The surface covered by this nanobody lay on the ribosomal silencing factor RsfS from Membranihabitans: a patch of β-strands and short helices, rich in aromatic and aliphatic side chains and bordered by polar loops. No binding was measured; every structure and effect described here came from a structure prediction model.

Target sequence: MQAKLREKVEYQREELNNFIVDSLQDSKAKDIVKFDLRNLQTPPTDFFIICEADSVTHVKAIAEHVEKDLKVDFHLLPANTDGKNNATWIALDYFTTIVHVFLRETREFYNLEGLWRDAAITEYDNE

Starting nanobody: DVQLQASGGGSVQAGGSLRLSCVASQNVSSFIALGWYRQVPGSQRERVALILGRVPGYAGSVEGRFTISRDNAKNSIYLQMNNLKPEDSAVYYCRADSNPGYWGQGTQVTVSS

Backbone model:
Amino acid sequence: MQAKLREKVEYQREELNNFIVDSLQDSKAKDIVKFDLRNLQTPPTDFFIICEADSVTHVKAIAEHVEKDLKVDFHLLPANTDGKNNATWIALDYFTTIVHVFLRETREFYNLEGLWRDAAITEYDNE
Amino acid sequence: DVQLQASGGGSVQAGGSLRLSCVASQNVSSFIALGWYRQVPGSQRERVALILGRVPGYAGSVEGRFTISRDNAKNSIYLQMNNLKPEDSAVYYCRADSNPGYWGQGTQVTVSS
Repeated sequence: MQAKLREKVEYQREELNNFIVDSLQDSKAKDIVKFDLRNLQTPPTDFFIICEADSVTHVKAIAEHVEKDLKVDFHLLPANTDGKNNATWIALDYFTTIVHVFLRETREFYNLEGLWRDAAITEYDNE
Repeated sequence: DVQLQASGGGSVQAGGSLRLSCVASQNVSSFIALGWYRQVPGSQRERVALILGRVPGYAGSVEGRFTISRDNAKNSIYLQMNNLKPEDSAVYYCRADSNPGYWGQGTQVTVSS
């Protein structure tokens, strides 16, 4: 019983993350990367999914597309959203996964890969 | 504008501990990124720790010794610094980012051998 519940939870996280990546690709987000944080000491969330765009208008459009797709297909609203006004960086908090949509130069400034060195990283094609 | 006031610096012997505090003029839960940076004269400001969303991350030189945290009720960001080394001596700055990002004034940490 407990092993089947853990498998179901893991499948749902994997399904959610794959759907988010597909939504980001559909909206032409670039350089999509997933950080698996579950092996870190006491992580407050399981995953980051990070991507970038070349303009503030495109950053906003990506975030809106992801929100709409998750609302329609997963009946899921973000627990929190940040950064929509200026949109050089938008964060969508889906509880187990936080999606970060960056303007390219903002992503370069933060250089997040160096901060979570023990995280498993998955890189996705720009398609 | 957001104002950030950093404090808690001082002098301590190697192996000692300090806790830095940074009080924000806005609710710290409204920021995408909350962080601590440090600077030694003649060098660029370097990132020490960051909370991104809800997830802390650390520079390799401080991992396991420093802990970043926030207290939403006190509108504050903290850096607990343990097992301090002389190379940790610097001016420490807090930063809060919600487009745009804001810097605190800085607080001096001096670690003597």

Residues are numbered sequentially along each chain, not by an antibody scheme. All changes were in the binder, and each mutant was built on and compared with the baseline, the best design up to that point.

## Mutant 1: positions 50, 52 and 57

Three CDR2 residues changed: Leu50 to Ile, Leu52 to Gly and Gly57 to His. Leu50 had rested on target Tyr110 and Leu115, Leu52 had sat among target Phe48, Trp89, His100, Leu112 and Trp116, and Gly57 had grazed target Leu115 and Trp116. The mutant ranked lower and could not be placed reliably on the target. Glycine probably left a largely hydrophobic pocket empty, though the other changes may have contributed.

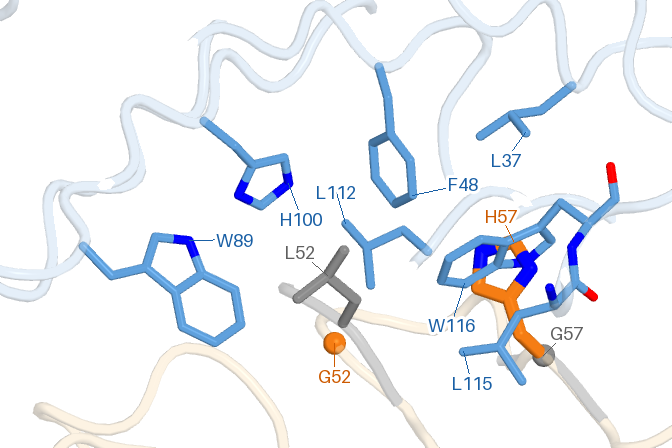
Leu52 to Gly and Gly57 to His overlaid on the baseline pose near target Phe48, Trp89 and Trp116, with old side chains gray, new ones orange and target residues blue. Dashes in these pictures mark polar contacts in a single prediction; the text goes by what most predictions agree on, which may be fewer bonds.

## Mutant 2: positions 50 and 59

Leu50 to Lys was paired with Ala59 to Phe, whose alanine had only brushed target Leu115 and Arg117. Predicted affinity was far lower, and the binding geometry was uncertain. Lysine may have put a charge against the nonpolar surface that leucine had covered, or phenylalanine may have been too bulky.

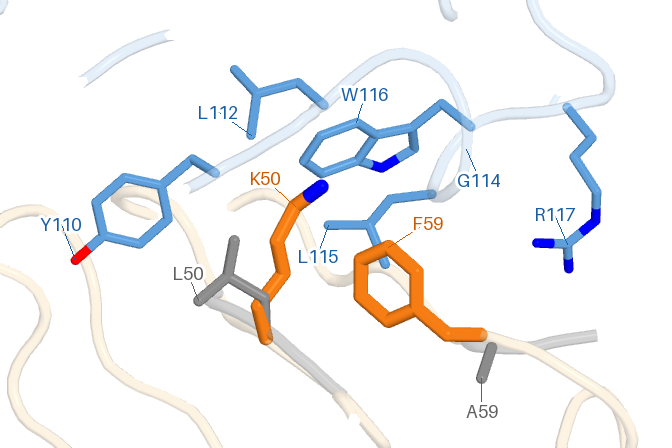
Leu50 to Lys and Ala59 to Phe overlaid on the baseline pose beside target Tyr110, Leu115 and Arg117.

## Mutant 3: position 56

The only change was Pro56 to Ile in CDR2. Proline had leaned on target Pro44 while its backbone hydrogen-bonded to target Trp116. This mutant scored below the baseline, without a dependable pose. Proline's ring restricts the backbone, so it may have held the loop in shape for that bond.

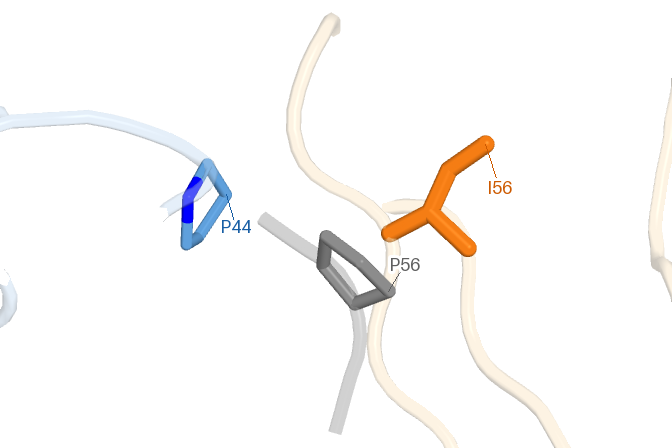
Pro56 to Ile beside target Pro44.

## Mutant 4: positions 32, 50 and 57

Ile32 to Thr in CDR1 accompanied Leu50 to Thr and Gly57 to Asn. Ile32 had lain against target Asp82, Trp89 and Ala91. The combination ranked lower, and its placement was unclear. Both threonines put smaller, more polar side chains at hydrophobic contacts, a plausible cost that could not be separated from the asparagine's effect.

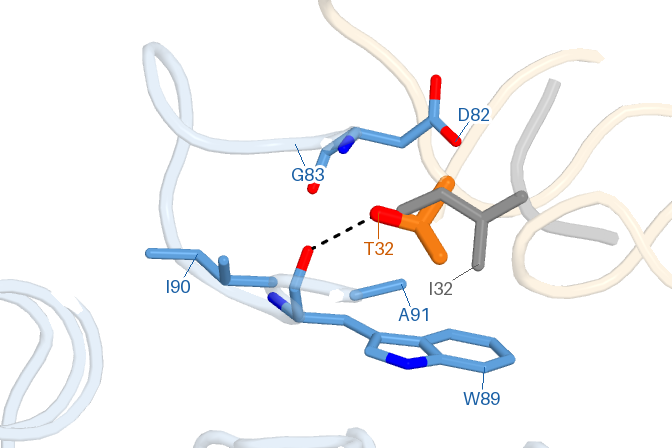
Ile32 to Thr near target Asp82, Trp89 and Ala91.

## Mutant 5: position 57

Gly57 to Phe, on its own, put a ring where the binder had just skimmed target Leu115 and Trp116. Predicted affinity was lower, and no convincing complex emerged. Despite the hydrophobic neighbors, there may have been too little room, or the loop may have needed glycine's backbone freedom.

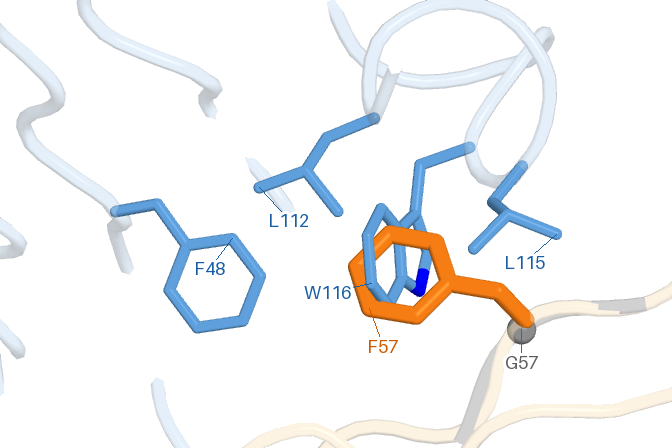
Gly57 to Phe overlaid on the baseline pose near target Leu115 and Trp116.

## Mutant 6: positions 57, 95 and 99

Gly57 to Glu came with Arg95 to Lys and Asn99 to Thr in CDR3. Arg95 had pressed on target Phe109, and Asn99 had touched target Asn86 and hydrogen-bonded to target Thr88. The mutant scored far below the baseline and had no trustworthy pose. Losing Gly57 again was a likely contributor, although the CDR3 changes could also have mattered.

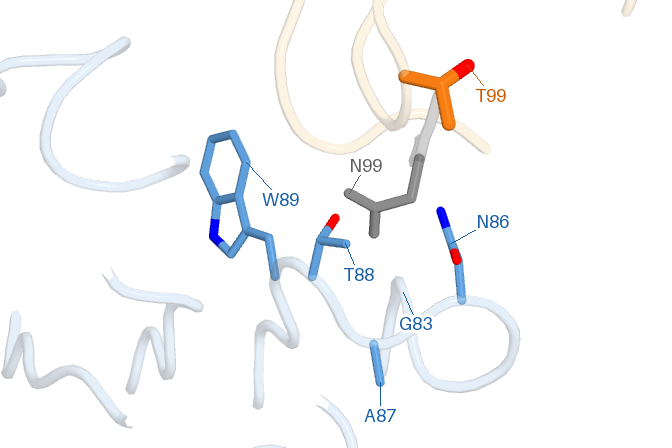
Asn99 to Thr overlaid on the baseline pose near target Asn86 and Thr88.

## Mutant 7: positions 54 and 99

Arg54 to Glu in CDR2 was combined with Asn99 to Phe. Arg54 had formed a salt bridge with target Asp93 and hydrogen bonds to the backbone of target Pro44 and Phe95. The pair ranked lower, leaving the pose in doubt. Glutamate would be expected to repel the aspartate, and phenylalanine could not reproduce asparagine's hydrogen bond.

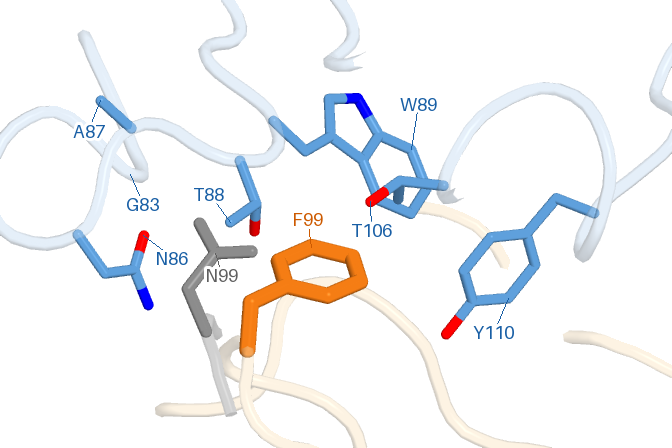
Asn99 to Phe near target Asn86, Thr88 and Trp89.

## Mutant 8: positions 32 and 52

Ile32 to Leu and Leu52 to Ile exchanged isomers at two sites that had both contacted target Trp89. Predicted affinity was far higher, and this became the baseline.

Ile52 kept the pocket contacts and added target Ile98. Leu32 left target Trp89, reached target Asn80, Thr81 and Asp93, and made a backbone hydrogen bond to target Asp82. The backbones of binder Ser29 and Ala33 also bonded to target Asn80 and Asp82, respectively, although binder Arg47 and Arg54 each lost a hydrogen bond. Different branching probably improved the fit while preserving hydrophobicity, but neither change was tested alone.

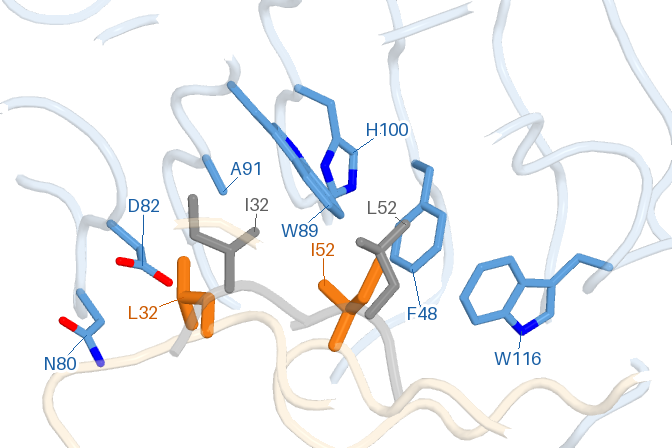
Leu52 to Ile and Ile32 to Leu among target Phe48, Asp82, Trp89 and Trp116.

## Mutant 9: positions 33, 56 and 100

Ala33 to Gly and Pro100 to Gly were made together with Pro56 to Ile. Ala33 had contacted target Trp89 and Asp82, Pro56 had bonded to target Trp116, and Pro100 had lightly touched target Asn86, Thr88 and Tyr110. The result ranked far lower, with no reliable placement. Loosening all three CDRs at once may have been costly, and Ile56 had already scored poorly alone.

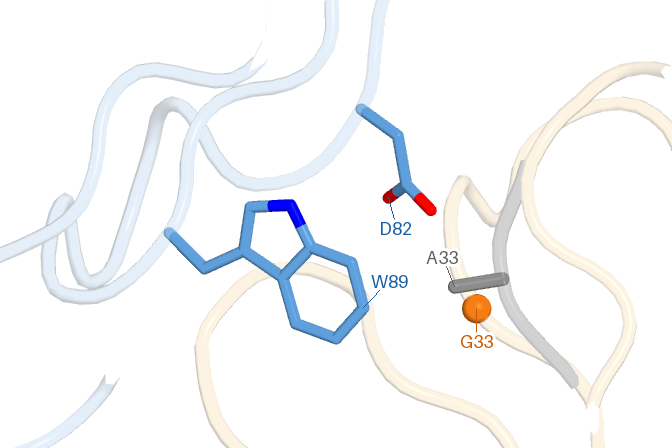
Ala33 to Gly overlaid on the baseline pose beside target Asp82 and Trp89.

## Mutant 10: position 52

Ile52 to Ala shortened the side chain that had occupied the pocket around target Phe48 and Trp116. It scored below the baseline. Alanine reached only target Trp89, the binder shifted, and the backbone bonds from binder Ser29 and Leu32 disappeared. This isolated change suggested that the pocket needed a large hydrophobic side chain.

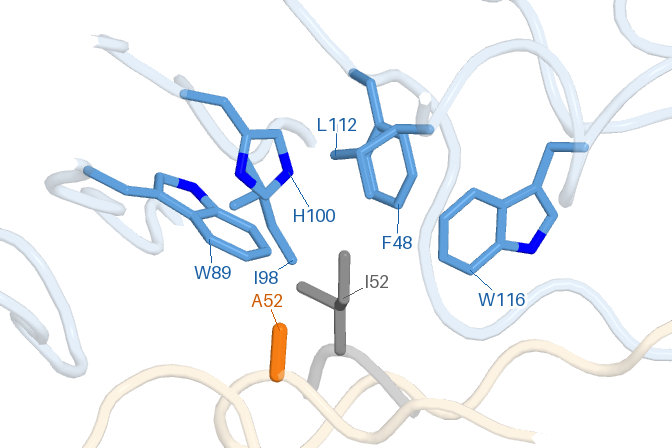
Ile52 to Ala among target Phe48, Trp89, His100 and Trp116.

## Mutant 11: positions 56, 58 and 100

The changes were Pro56 to Ala, Tyr58 to Leu and Pro100 to Val. The backbones of Pro56 and Tyr58 had hydrogen-bonded to target Trp116 and Arg117, respectively, while Pro100 had been peripheral. Predicted affinity fell far below the baseline's. Both bonds vanished, Ala56 and Leu58 made only glancing contact, and Val100 made none consistently. The replaced CDR2 side chains had probably helped position their own backbone.

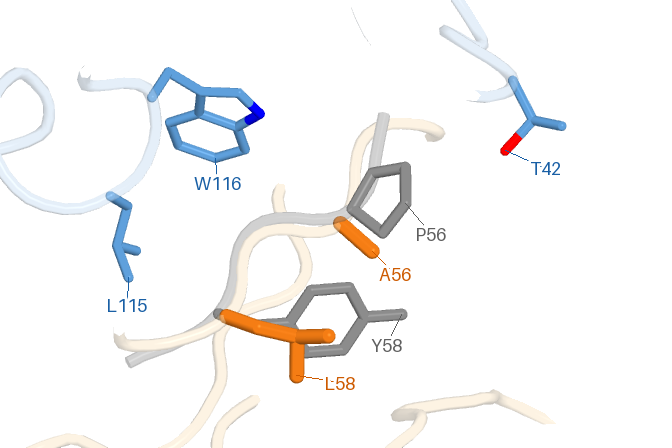
Tyr58 to Leu and Pro56 to Ala near target Thr42, Leu115 and Trp116.

## Mutant 12: positions 58, 98 and 100

Tyr58 to Arg was joined by Ser98 to Gly and Pro100 to Arg. Tyr58 had bonded to target Arg117, and Ser98, in CDR3, had hydrogen-bonded to target Asp82 and touched target Trp89. This mutant ranked far lower and gave no credible pose. Glycine removed a bonding hydroxyl, and Arg58 may have brought like charges together.

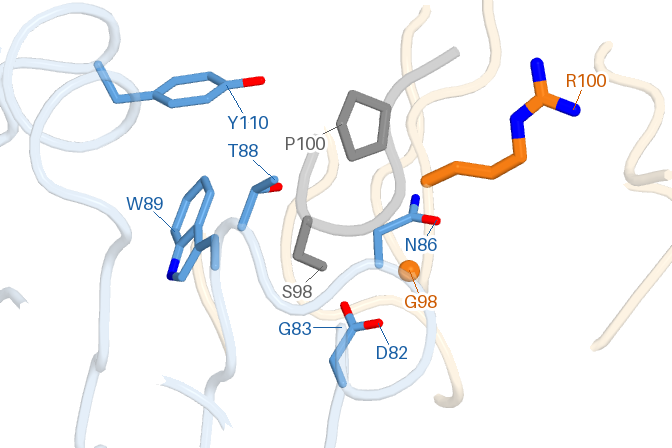
Ser98 to Gly and Pro100 to Arg overlaid on the baseline pose near target Asp82, Trp89 and Tyr110.

## Mutant 13: position 56

Pro56 to Ile was tried alone on the current baseline, where the proline's backbone still bonded to target Trp116. Predicted affinity was lower. The binder shifted, and Ile56 merely grazed that tryptophan without the hydrogen bond. Alanine had also lost this bond, pointing to proline's geometry more than its size.

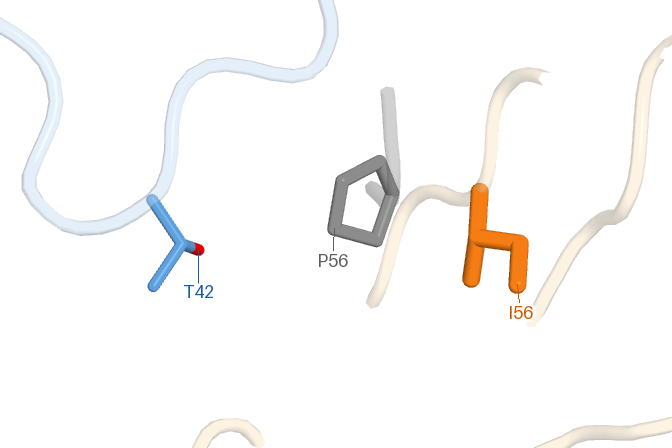
Pro56 to Ile near target Thr42.

## Mutant 14: position 99

Asn99 to Asp added a negative charge to a residue that by now only skirted target Asp82, Gly83 and Asn86. The mutant scored above the baseline and replaced it. Asp99 just brushed target Asn86, and binder Ala33 lost its backbone bond to target Asp82, so the contacts did not explain the gain.

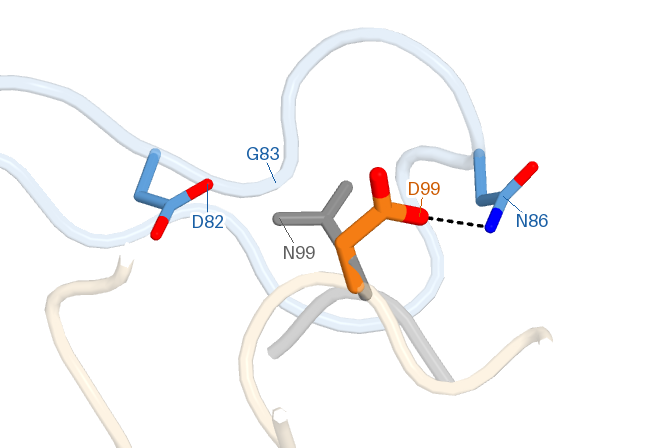
Asn99 to Asp near target Asp82, Gly83 and Asn86.

## Mutant 15: position 98

Ser98 to Gln lengthened a side chain that had touched and hydrogen-bonded to target Asp82. Predicted affinity was higher, and the change was carried forward. Gln98 lay against target Asp82 and Trp89 and bonded to the backbone of both. Its longer reach and an amide able to donate and accept hydrogen bonds probably let it bridge them.

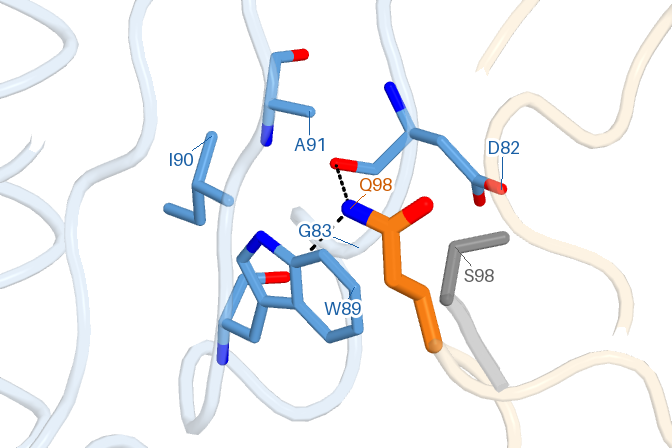
Ser98 to Gln between target Asp82 and Trp89.

## Mutant 16: positions 57 and 99

Gly57 to Val and Asp99 to Glu enlarged residues that had made only faint contact, the first with target Leu115 and Trp116, the second with target Asn86. The pair scored far below the baseline. Val57 did settle against both neighbors, but the binder moved, Leu32 lost its backbone bond to target Asp82, and Glu99 found no stable partner. As with other replacements of Gly57, added bulk may have disturbed the loop.

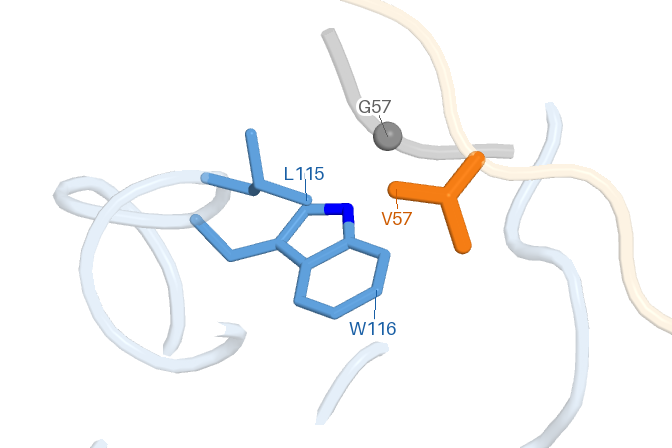
Gly57 to Val beside target Leu115 and Trp116.

## Mutant 17: positions 33, 52 and 98

This mutant combined Ala33 to Gly, Ile52 to Leu and Gln98 to Gly. All three original residues had touched target Trp89, with Gln98 also bonding to its backbone and that of target Asp82. It ranked far lower. The pose moved, and Leu52 retained the pocket contacts while both glycines hardly reached the target. The missing side chains were the likelier cause, though none of the changes was isolated.

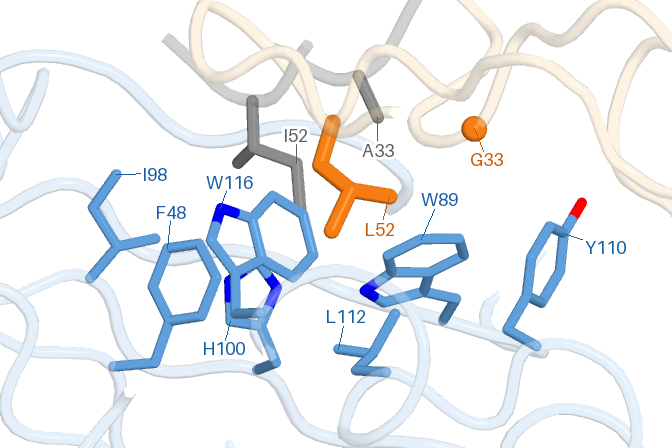
Ile52 to Leu and Ala33 to Gly near target Phe48, Trp89, Tyr110 and Trp116.

## Mutant 18: positions 53, 95 and 100

Gly53 to Val in CDR2 came with Arg95 to His and Pro100 to Gly. In this baseline, Gly53 and Arg95 had made no persistent contact, and Pro100 had only skimmed target Asn86. The mutant ranked higher and became the baseline.

Val53 met target Ile98, His95 lay against and hydrogen-bonded to target Tyr110, and Gly100 stayed marginal. The binder shifted, bringing its framework Tyr37 onto target Phe109 and its Leu32 back onto target Trp89, at the cost of Leu32's bond to target Asp82. The new contacts at 53 and 95 plausibly helped, but credit belonged to the set.

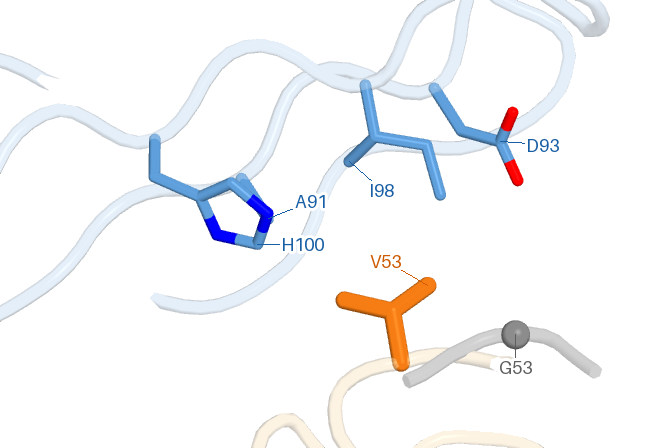
Gly53 to Val near target Ala91, Asp93, Ile98 and His100.

## Mutant 19: position 98

Gln98 to Ser restored the starting residue at a position that, after the shift, had no lasting target contact. Predicted affinity was essentially unchanged, and the baseline kept glutamine. Serine also stayed clear of the target, suggesting that glutamine's advantage had depended on the earlier pose.

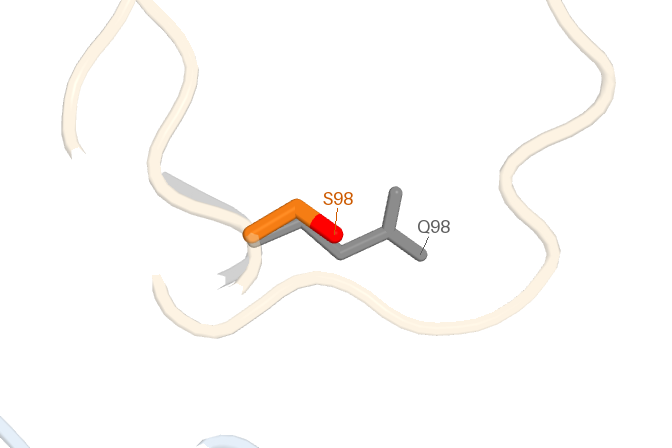
Gln98 to Ser, with no target residue close enough to be drawn.

## What the predictions favored

The best design was mutant 18, which ranked far higher than the start and had a confidently modelled interface. It carried Leu32, Ile52, Val53, His95, Gln98, Asp99 and Gly100.

Final nanobody: DVQLQASGGGSVQAGGSLRLSCVASQNVSSFLALGWYRQVPGSQRERVALIIVRVPGYAGSVEGRFTISRDNAKNSIYLQMNNLKPEDSAVYYCHADQDGGYWGQGTQVTVSS

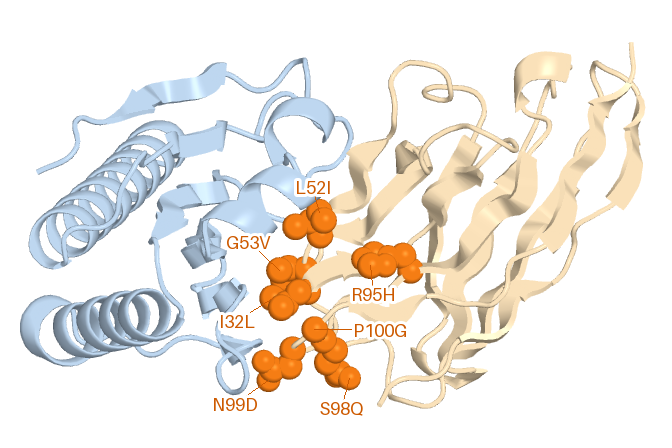
The final complex, with the target pale blue, the binder pale orange and side chains that differ from the start as orange spheres.

The predictions favored a hydrophobic center: binder Ile52 in the pocket of target Phe48, Trp89, Leu112 and Trp116, flanked by aliphatic side chains at binder positions 32, 50, 53 and 55. Binder Ala33 contacted target Trp89 and Tyr110, while framework Tyr37 and Trp103 covered target Phe109.

Polar partners surrounded that center. Binder Arg54 paired with target Asp93, Glu63 with target Arg117, and Arg47 with the backbone of target Tyr110 and Asn111. Binder His95 and Asp97 hydrogen-bonded to target Tyr110, and in the final pose Asp99 bonded to the backbone of target Asn85 and Asn86. Several of these residues were never varied, so their roles rested on modelled contacts alone.

Single changes argued most clearly for keeping a large aliphatic residue at binder position 52, proline at 56 and glycine at 57, and for aspartate over asparagine at 99. Combined changes argued more tentatively against polar residues at 32 and 50, glycine at 33, an acid at 54 and replacing Tyr58. Overall, the predictions favored filling the pocket and its rim while preserving the CDR2 backbone that met target Trp116 and Arg117.